Shaping a nanobody to the surface of SaeR

How does a small protein hold a surface that is partly oily and partly charged? This site on SaeR, a DNA-binding response regulator from Bacillota, combines aromatic side chains that prefer burial with polar groups that need partners once water is displaced. The binder is a nanobody, with three variable loops (CDR1 to CDR3) on a framework. All structures and outcomes here are computational predictions, so any gain, loss or lack of change in binding is computed rather than measured.

Target sequence: MDKNKRETLVNGKRIDLTIKEFDLLWLLASENKRVFSKSELLERVWGYEYDGDANTINVHIFHLREKLQVSDDVPVFIKTVWGLGYKFEMEVTE

Starting nanobody: EVQLVESGGGLVQPGGSLRLSCTASGMILSSYNIGWYRQAPGNQRELAATILVGGILTYADSVKGRFTISRDKNTVYLQMNSLKPEDTAVYYCHLVLTLRTGGTVDYWGQGTQVTVSS

Structure prediction before any mutation:
Amino acid sequence: MDKNKRETLVNGKRIDLTIKEFDLLWLLASENKRVFSKSELLERVWGYEYDGDANTINVHIFHLREKLQVSDDVPVFIKTVWGLGYKFEMEVTE
Amino acid sequence: EVQLVESGGGLVQPGGSLRLSCTASGMILSSYNIGWYRQAPGNQRELAATILVGGILTYADSVKGRFTISRDKNTVYLQMNSLKPEDTAVYYCHLVLTLRTGGTVDYWGQGTQVTVSS
Repeated sequence: MDKNKRETLVNGKRIDLTIKEFDLLWLLASENKRVFSKSELLERVWGYEYDGDANTINVHIFHLREKLQVSDDVPVFIKTVWGLGYKFEMEVTE
Repeated sequence: EVQLVESGGGLVQPGGSLRLSCTASGMILSSYNIGWYRQAPGNQRELAATILVGGILTYADSVKGRFTISRDKNTVYLQMNSLKPEDTAVYYCHLVLTLRTGGTVDYWGQGTQVTVSS
């Protein structure tokens, strides 16, 4: 947290993300609209040797969603694809 | 091949302001996570600010409140206010693509020098 603490802003409002929450957000946003499986997210954010609680990704996604929803105006960035995993979804136009 | 081009660096007195720009030909930069990094002589390159898809912004503690990242369709900007000598560095625009094969590709511009001195 301390070394890598960063100020994150959503729609002008400050939120505090843990290092893992930020890394998860970065990964999801790096491939807009791509569905990542839970196992893929665990592997890429926590590493290939992760052997912890399988519910870890669900808890992190829950907290990340809560933090990102700074107001009713903010779109839901992270969506569940039931049976498959999670995605970051934004419509980006020219 | 992606080519990032930074501009806007220069010499400025403490307390001054500069606005950096980063462009890439043929790319819609709002579709990617874009970062500004900086490297002072003898130091490692460090993150200053990022803008993610969807407009989510992140700032290093050392620049928060003084720097503002923003973007157009094709250009990412870094507005630098209240500049200090410690901000002297080469500033780089940075783009990461995630390959479908699982790897990543980093693209860096050539950098633009910012010098803050009295």

Numbering runs sequentially along each chain, without an antibody scheme. Each mutant is built from and compared with the working design, the best so far.

What happens with L52A/T58V? In CDR2, Leu52 rests against the target's Leu25 and Trp26, and Thr58 against its Arg6 and Phe22. The modelled interface deteriorates sharply, and the mutant has no reliable placement. Alanine probably leaves the nonpolar helix face poorly covered, although the two mutations cannot be judged separately.

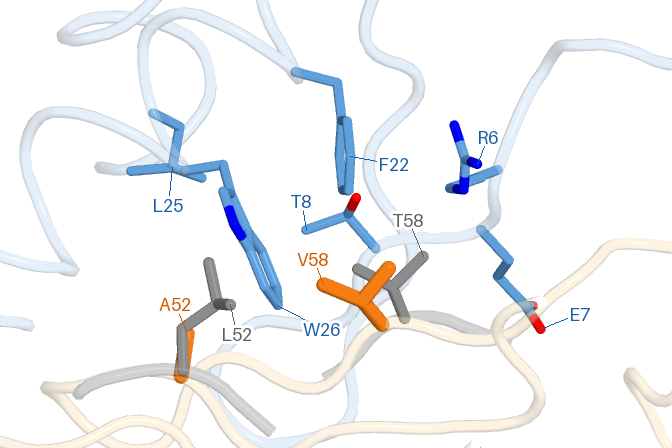
L52A/T58V near the target's Arg6, Phe22, Leu25 and Trp26, with old side chains gray, new ones orange and target residues blue. Each close-up shows one of several predicted models, with close polar atoms joined by dashes; a bond that most other predictions lack is treated as absent in the text.

How does S31N/N33H fare? In CDR1, Ser31 grazes the target's Val92, while Asn33 lies against its Trp26 and Ala29 and hydrogen-bonds to the Trp26 backbone. The mutant comes out behind in the prediction. Its position is too uncertain to read contacts from, but a histidine ring may fit poorly where the smaller amide sat.

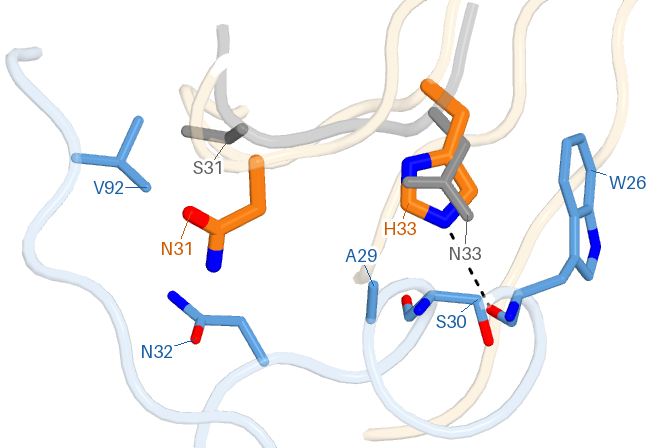
S31N/N33H beside the target's Trp26, Ala29 and Val92.

What does G54L do? Gly54 in CDR2 only brushes the target's Phe77 and Met90. Predicted affinity decreases greatly, and the model settles on no clear arrangement. Despite those oily neighbours, there may be no room for leucine, or the loop may need a backbone shape that glycine adopts more easily.

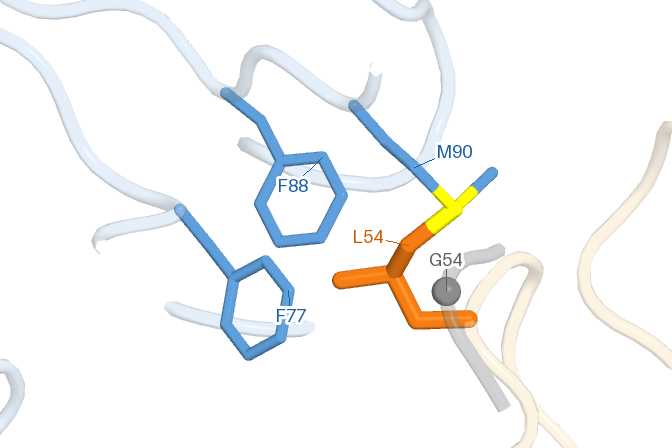
G54L near the target's Phe77, Phe88 and Met90.

And S30R/L57E? The binder's Ser30, in CDR1, skims the target's Val92 and Thr93. Leu57, in CDR2, lies against the target's Leu9 and shares a backbone hydrogen bond with it. The modelled interface improves, and this becomes the working design. Both new residues keep the old contacts, so the gain has no obvious local cause. Elsewhere, Asn33 reaches the target's Ser30, Leu52 reaches its Ala29, and Thr50 trades its Trp26 for Phe22, suggesting a small resettling of the binder.

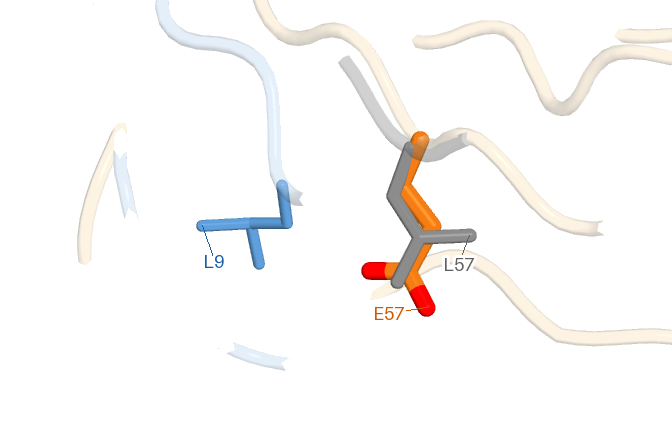
L57E beside the target's Leu9.

What follows from L52P/I56F? Leu52 now covers the target's Leu25, Trp26 and Ala29, while Ile56, also in CDR2, nestles among its Val10, Leu25, Phe77 and Phe88. By the model, the mutant is far less likely to bind, and no dependable complex emerges. Proline could distort the loop, phenylalanine could overfill the hydrophobic pocket, or both.

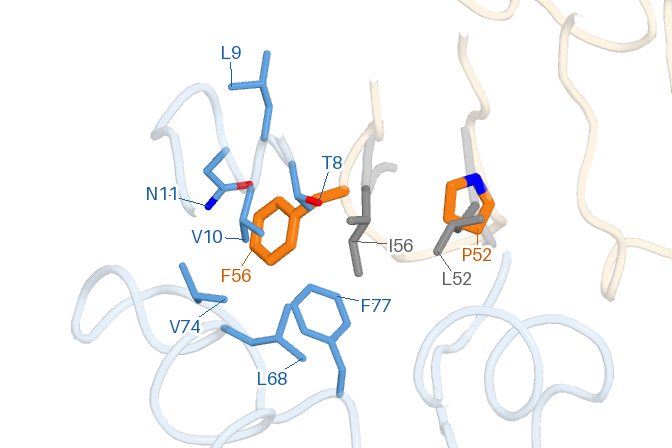
L52P/I56F laid onto the working design's pose, near the target's Val10, Leu68 and Phe77.

Does G55Q/Y59F change the picture? In CDR2, Gly55 lightly touches the target's Leu9. Tyr59 leans on that leucine and forms a backbone hydrogen bond with the target's Glu7. The mutant is markedly inferior by the score. These contacts all survive, so they do not explain the drop. Losing glycine's flexibility or tyrosine's hydroxyl might be responsible.

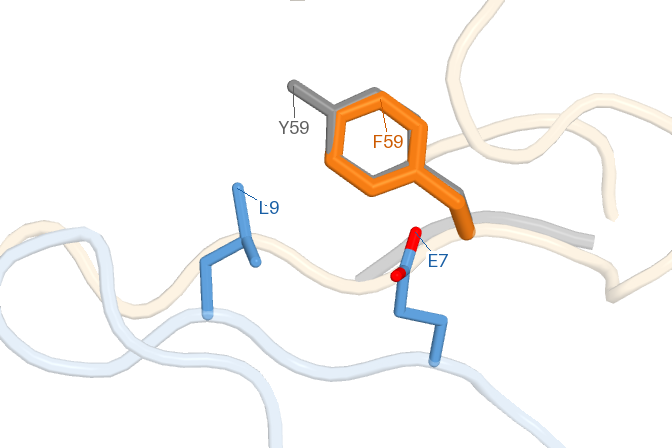
Y59F beside the target's Glu7 and Leu9.

What about E57L/Y59S? Glu57 and Tyr59 both rest on the target's Leu9, and their backbones pair with its strand at Leu9 and Glu7 respectively. Predicted affinity decreases steeply. The pairing holds and Ser59 adds a hydrogen bond to Glu7, but it no longer covers Leu9. Asn33 loses its bond to the target's Trp26 and its contact with Ala29, and framework Leu47 leaves the target's Phe22. New contacts, from Thr50 to Trp26 and from framework Asp61 to the target's Lys5, apparently fail to compensate.

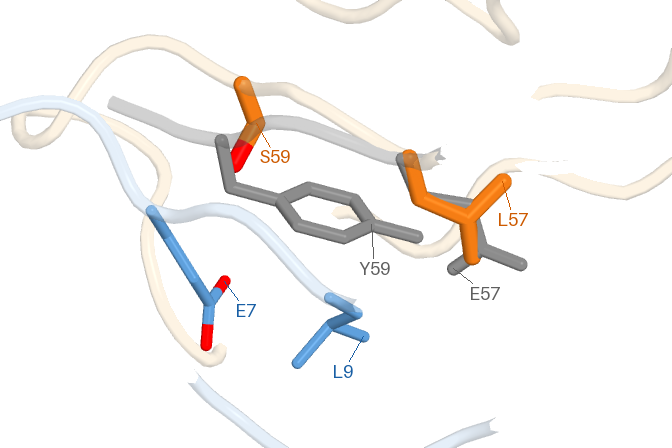
E57L/Y59S beside the target's Glu7 and Leu9.

What does Y59V do alone? Tyr59 offers its ring to the target's Leu9 and its backbone to the target's Glu7. This mutant falls behind in the prediction. Valine keeps the backbone bond but does not reach Leu9, so the likely cost is a side-chain contact given up with nothing in return.

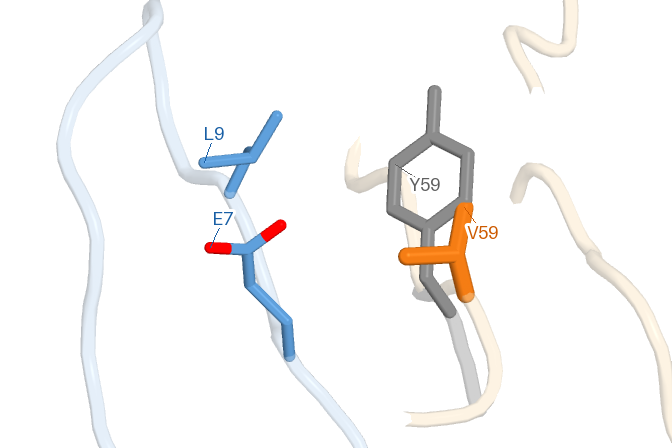
Y59V next to the target's Glu7 and Leu9.

How does the model treat R30L/N33L? Arg30 sits at the fringe, by the target's Val92 and Thr93. Asn33 touches the target's Trp26, Ala29 and Ser30 and bonds to the Trp26 backbone. The modelled interface deteriorates badly, leaving the binder's placement uncertain. Leucine's side chain cannot make that hydrogen bond, a plausible cost, though the lost arginine may also matter.

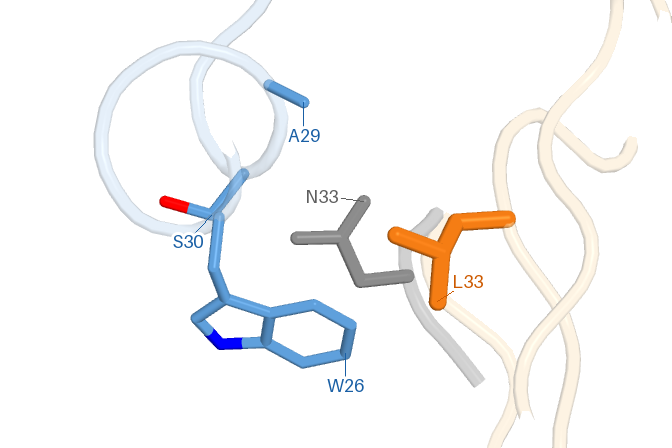
N33L against the target's Trp26, Ala29 and Ser30.

What is the effect of I56V? Ile56 occupies the pocket lined by the target's Val10, Leu25, Phe77 and Phe88. The mutant is inferior by the score. Valine, one carbon shorter, still meets Val10 and Phe77 but misses Leu25 and Phe88, and Leu47 slips off the target's Phe22. The pocket seems to need isoleucine's full reach.

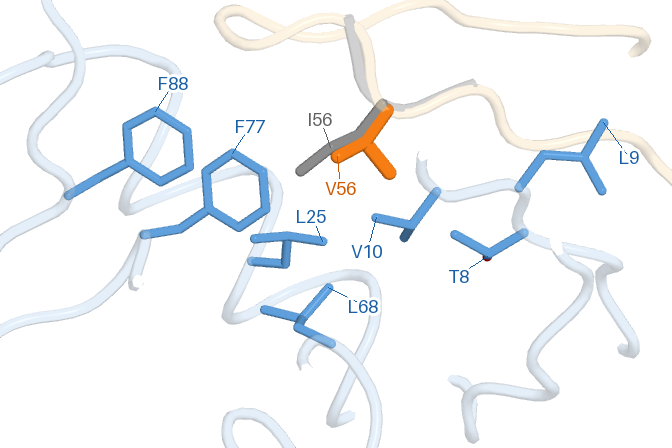
I56V among the target's Val10, Leu25, Phe77 and Phe88.

And the same substitution in CDR1, I28V? Ile28 lies against Glu94, at the end of the target chain. Predicted affinity is essentially unchanged, and the working design stays as it is. Valine only grazes Glu94, but a nonpolar contact with a charged terminal residue probably contributes little anyway.

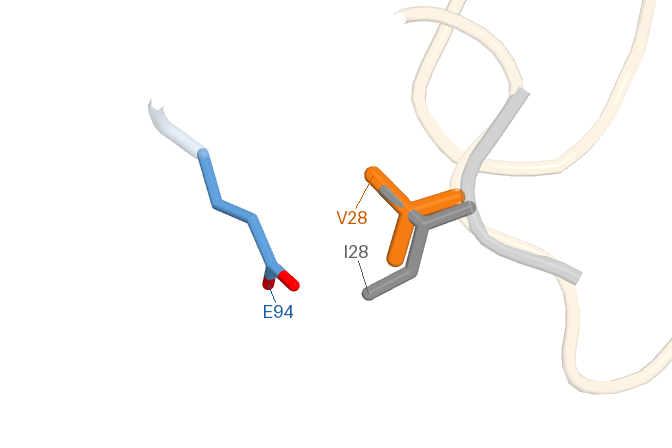
I28V beside the target's Glu94.

What comes of V96L? Val96 in CDR3 rests on the target's Trp26. The model finds the mutant less likely to bind. Leucine keeps that contact and extends to the target's Ser30, while Asn33 loses its own contact with that serine. The larger side chain may simply displace a neighbour.

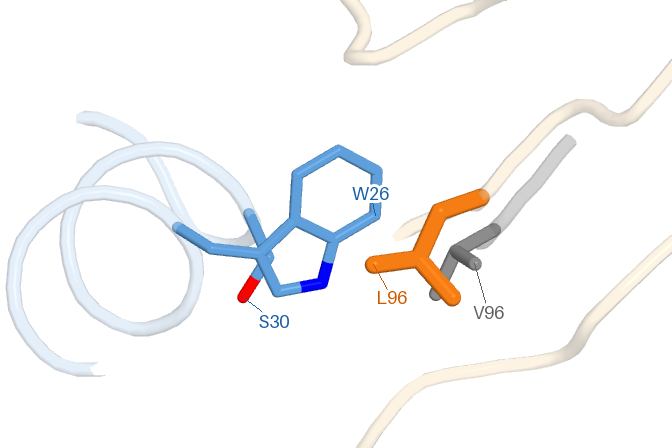
V96L near the target's Trp26 and Ser30.

How does T58I compare? Thr58 sits against the target's Arg6 and Phe22 and, in the current model, hydrogen-bonds to its Thr8. Predicted affinity increases, and the mutation is carried forward. Isoleucine gives up the hydrogen bond, keeps the other contacts and reaches the target's Trp26. Thr50 also regains Trp26, Val53 meets the target's Met90, and Asn33 draws away from Trp26 and Ala29 apart from a new bond to the Ala29 backbone. Extra nonpolar surface beside aromatic rings is probably worth more here than the hydroxyl.

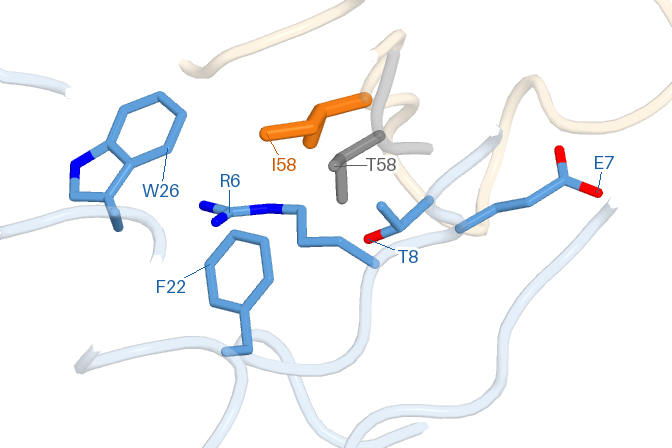
T58I among the target's Arg6, Thr8, Phe22 and Trp26.

What happens with R30E/G103T? Arg30 now hydrogen-bonds to the backbone of the target's Thr93, and the backbone of Gly103, in CDR3, bonds to the target's Glu31. The modelled interface deteriorates. Neither replacement keeps a lasting contact, and Thr98 also loses Glu31. Both lost bonds may count, and the target's acidic tail could repel the new glutamate.

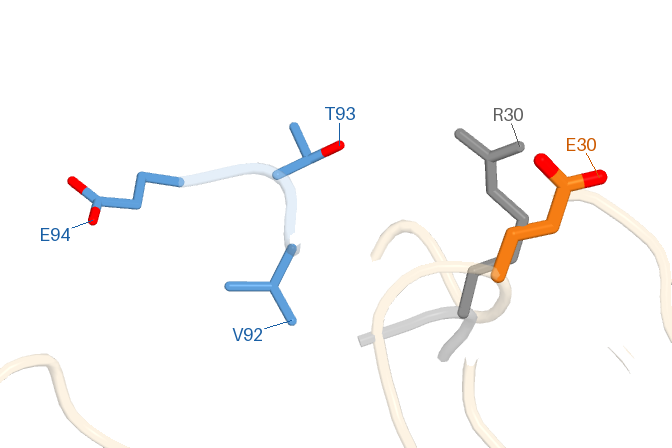
R30E near the target's Val92, Thr93 and Glu94.

Where does Y59R/T98D lead? Tyr59 still leans on the target's Leu9 and pairs with its Glu7 backbone, while Thr98 in CDR3 touches its Glu31. The mutant comes out ahead in the prediction and becomes the working design. Arg59 leaves Leu9 but keeps the backbone bond, lies along Glu7 and forms a salt bridge with it. Asp98 stays against Glu31. Leu52 settles onto the target's Leu25, Trp26 and Ala29, while Ile58 loses Trp26 and Asn33 loses its bond to Ala29. The salt bridge is the most appealing explanation, but neither mutation is tested alone.

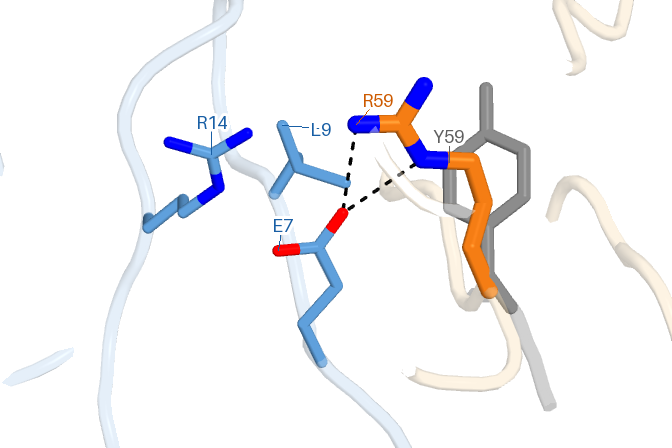
Y59R with the target's Glu7, Leu9 and Arg14.

What does I56V/R59A do? Ile56 fills the target's pocket by Val10, Leu25, Phe77 and Phe88, and Arg59 holds its Glu7. Predicted affinity decreases drastically, and no trustworthy placement remains. I56V was already unfavorable alone, and removing the salt bridge probably compounds the damage.

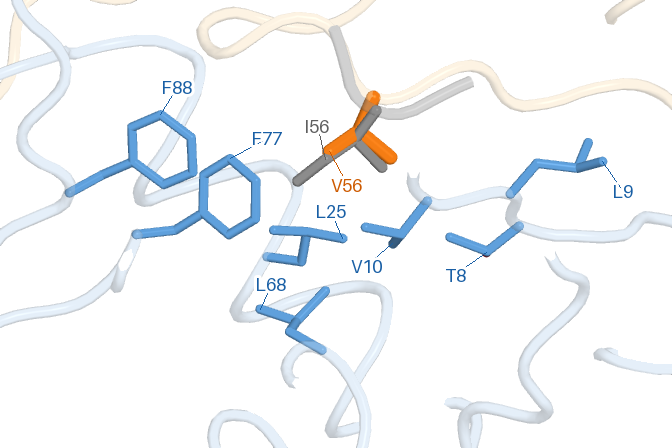
I56V laid onto the working design's pose, among the target's Val10, Leu25, Phe77 and Phe88.

How does N33Y/I58Y fare? Asn33 by now only brushes the target's Trp26, Ala29 and Ser30, while Ile58 sits against its Arg6, Thr8 and Phe22. The mutant is far inferior by the score, and the model cannot position it with confidence. Either tyrosine may be too bulky for the space against the target.

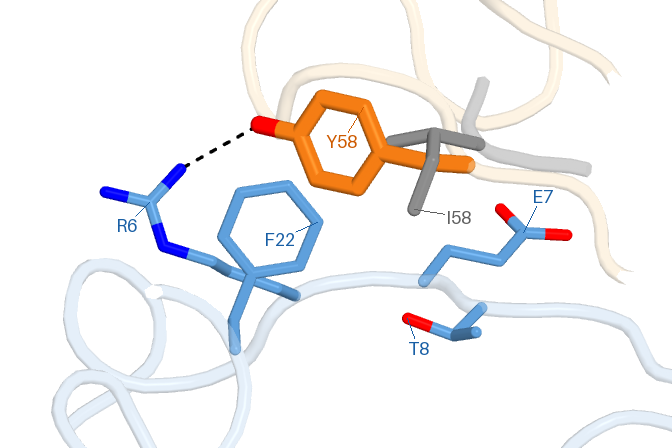
I58Y near the target's Arg6, Thr8 and Phe22.

What about N33T/D98L? Asn33 skims the target's helix at Trp26, Ala29 and Ser30, and Asp98 touches its Glu31. The mutant lands far behind in the prediction. Thr33 makes no lasting contact, and Leu98 shifts to the target's Ser30 and Asn32. Ile28, Leu52 and Val53 lose the target's Glu94, Ala29 and Asn32 respectively. Leucine may suit this polar patch poorly and nudge the loops out of place, though its effect is not isolated.

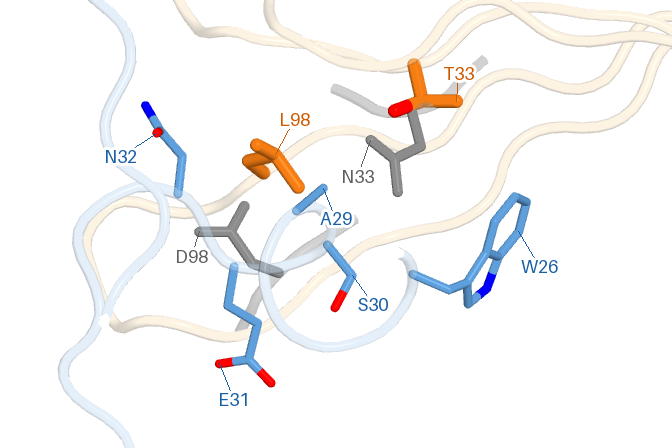
N33T/D98L beside the target's Trp26, Ser30, Glu31 and Asn32.

The best design overall carries S30R/L57E/T58I/Y59R/T98D. It is far superior to the starting nanobody by the score, and its interface is predicted with confidence.

Final nanobody: EVQLVESGGGLVQPGGSLRLSCTASGMILRSYNIGWYRQAPGNQRELAATILVGGIEIRADSVKGRFTISRDKNTVYLQMNSLKPEDTAVYYCHLVLDLRTGGTVDYWGQGTQVTVSS

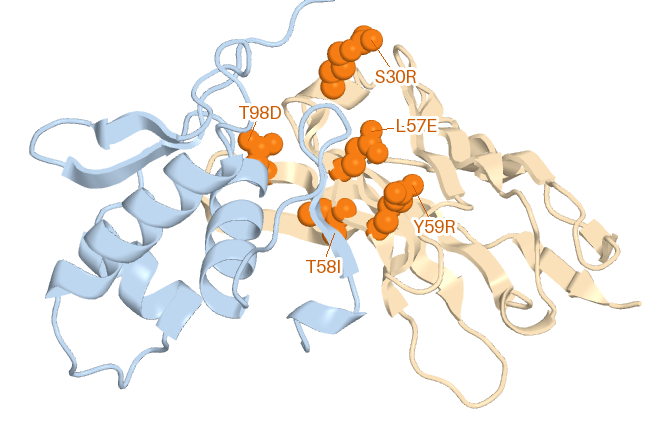
The final complex, with the target pale blue, the binder pale orange and side chains that differ from the start as orange spheres.

What, then, does SaeR want from a binder? The predictions favor an interface carried by CDR2, with the backbones of positions 57 and 59 paired to the target's strand at Leu9 and Glu7. They favor aliphatic side chains of the right size: Ile56 in the pocket by the target's Val10, Leu25, Phe77 and Phe88, Ile58 against its Phe22, and Leu52 over its Leu25 and Trp26. Charged residues suit the margins, most clearly Arg59 facing the target's Glu7, although it, like Arg30, Glu57 and Asp98, arrived as one of a pair.

The predictions weigh against shortening Ile56, enlarging Val96, putting leucine in place of Gly54 or valine at 59. More tentatively, since the evidence comes from paired mutations, they favor keeping Asn33, Gly55 and Gly103 and avoiding large rings at 56 and 58.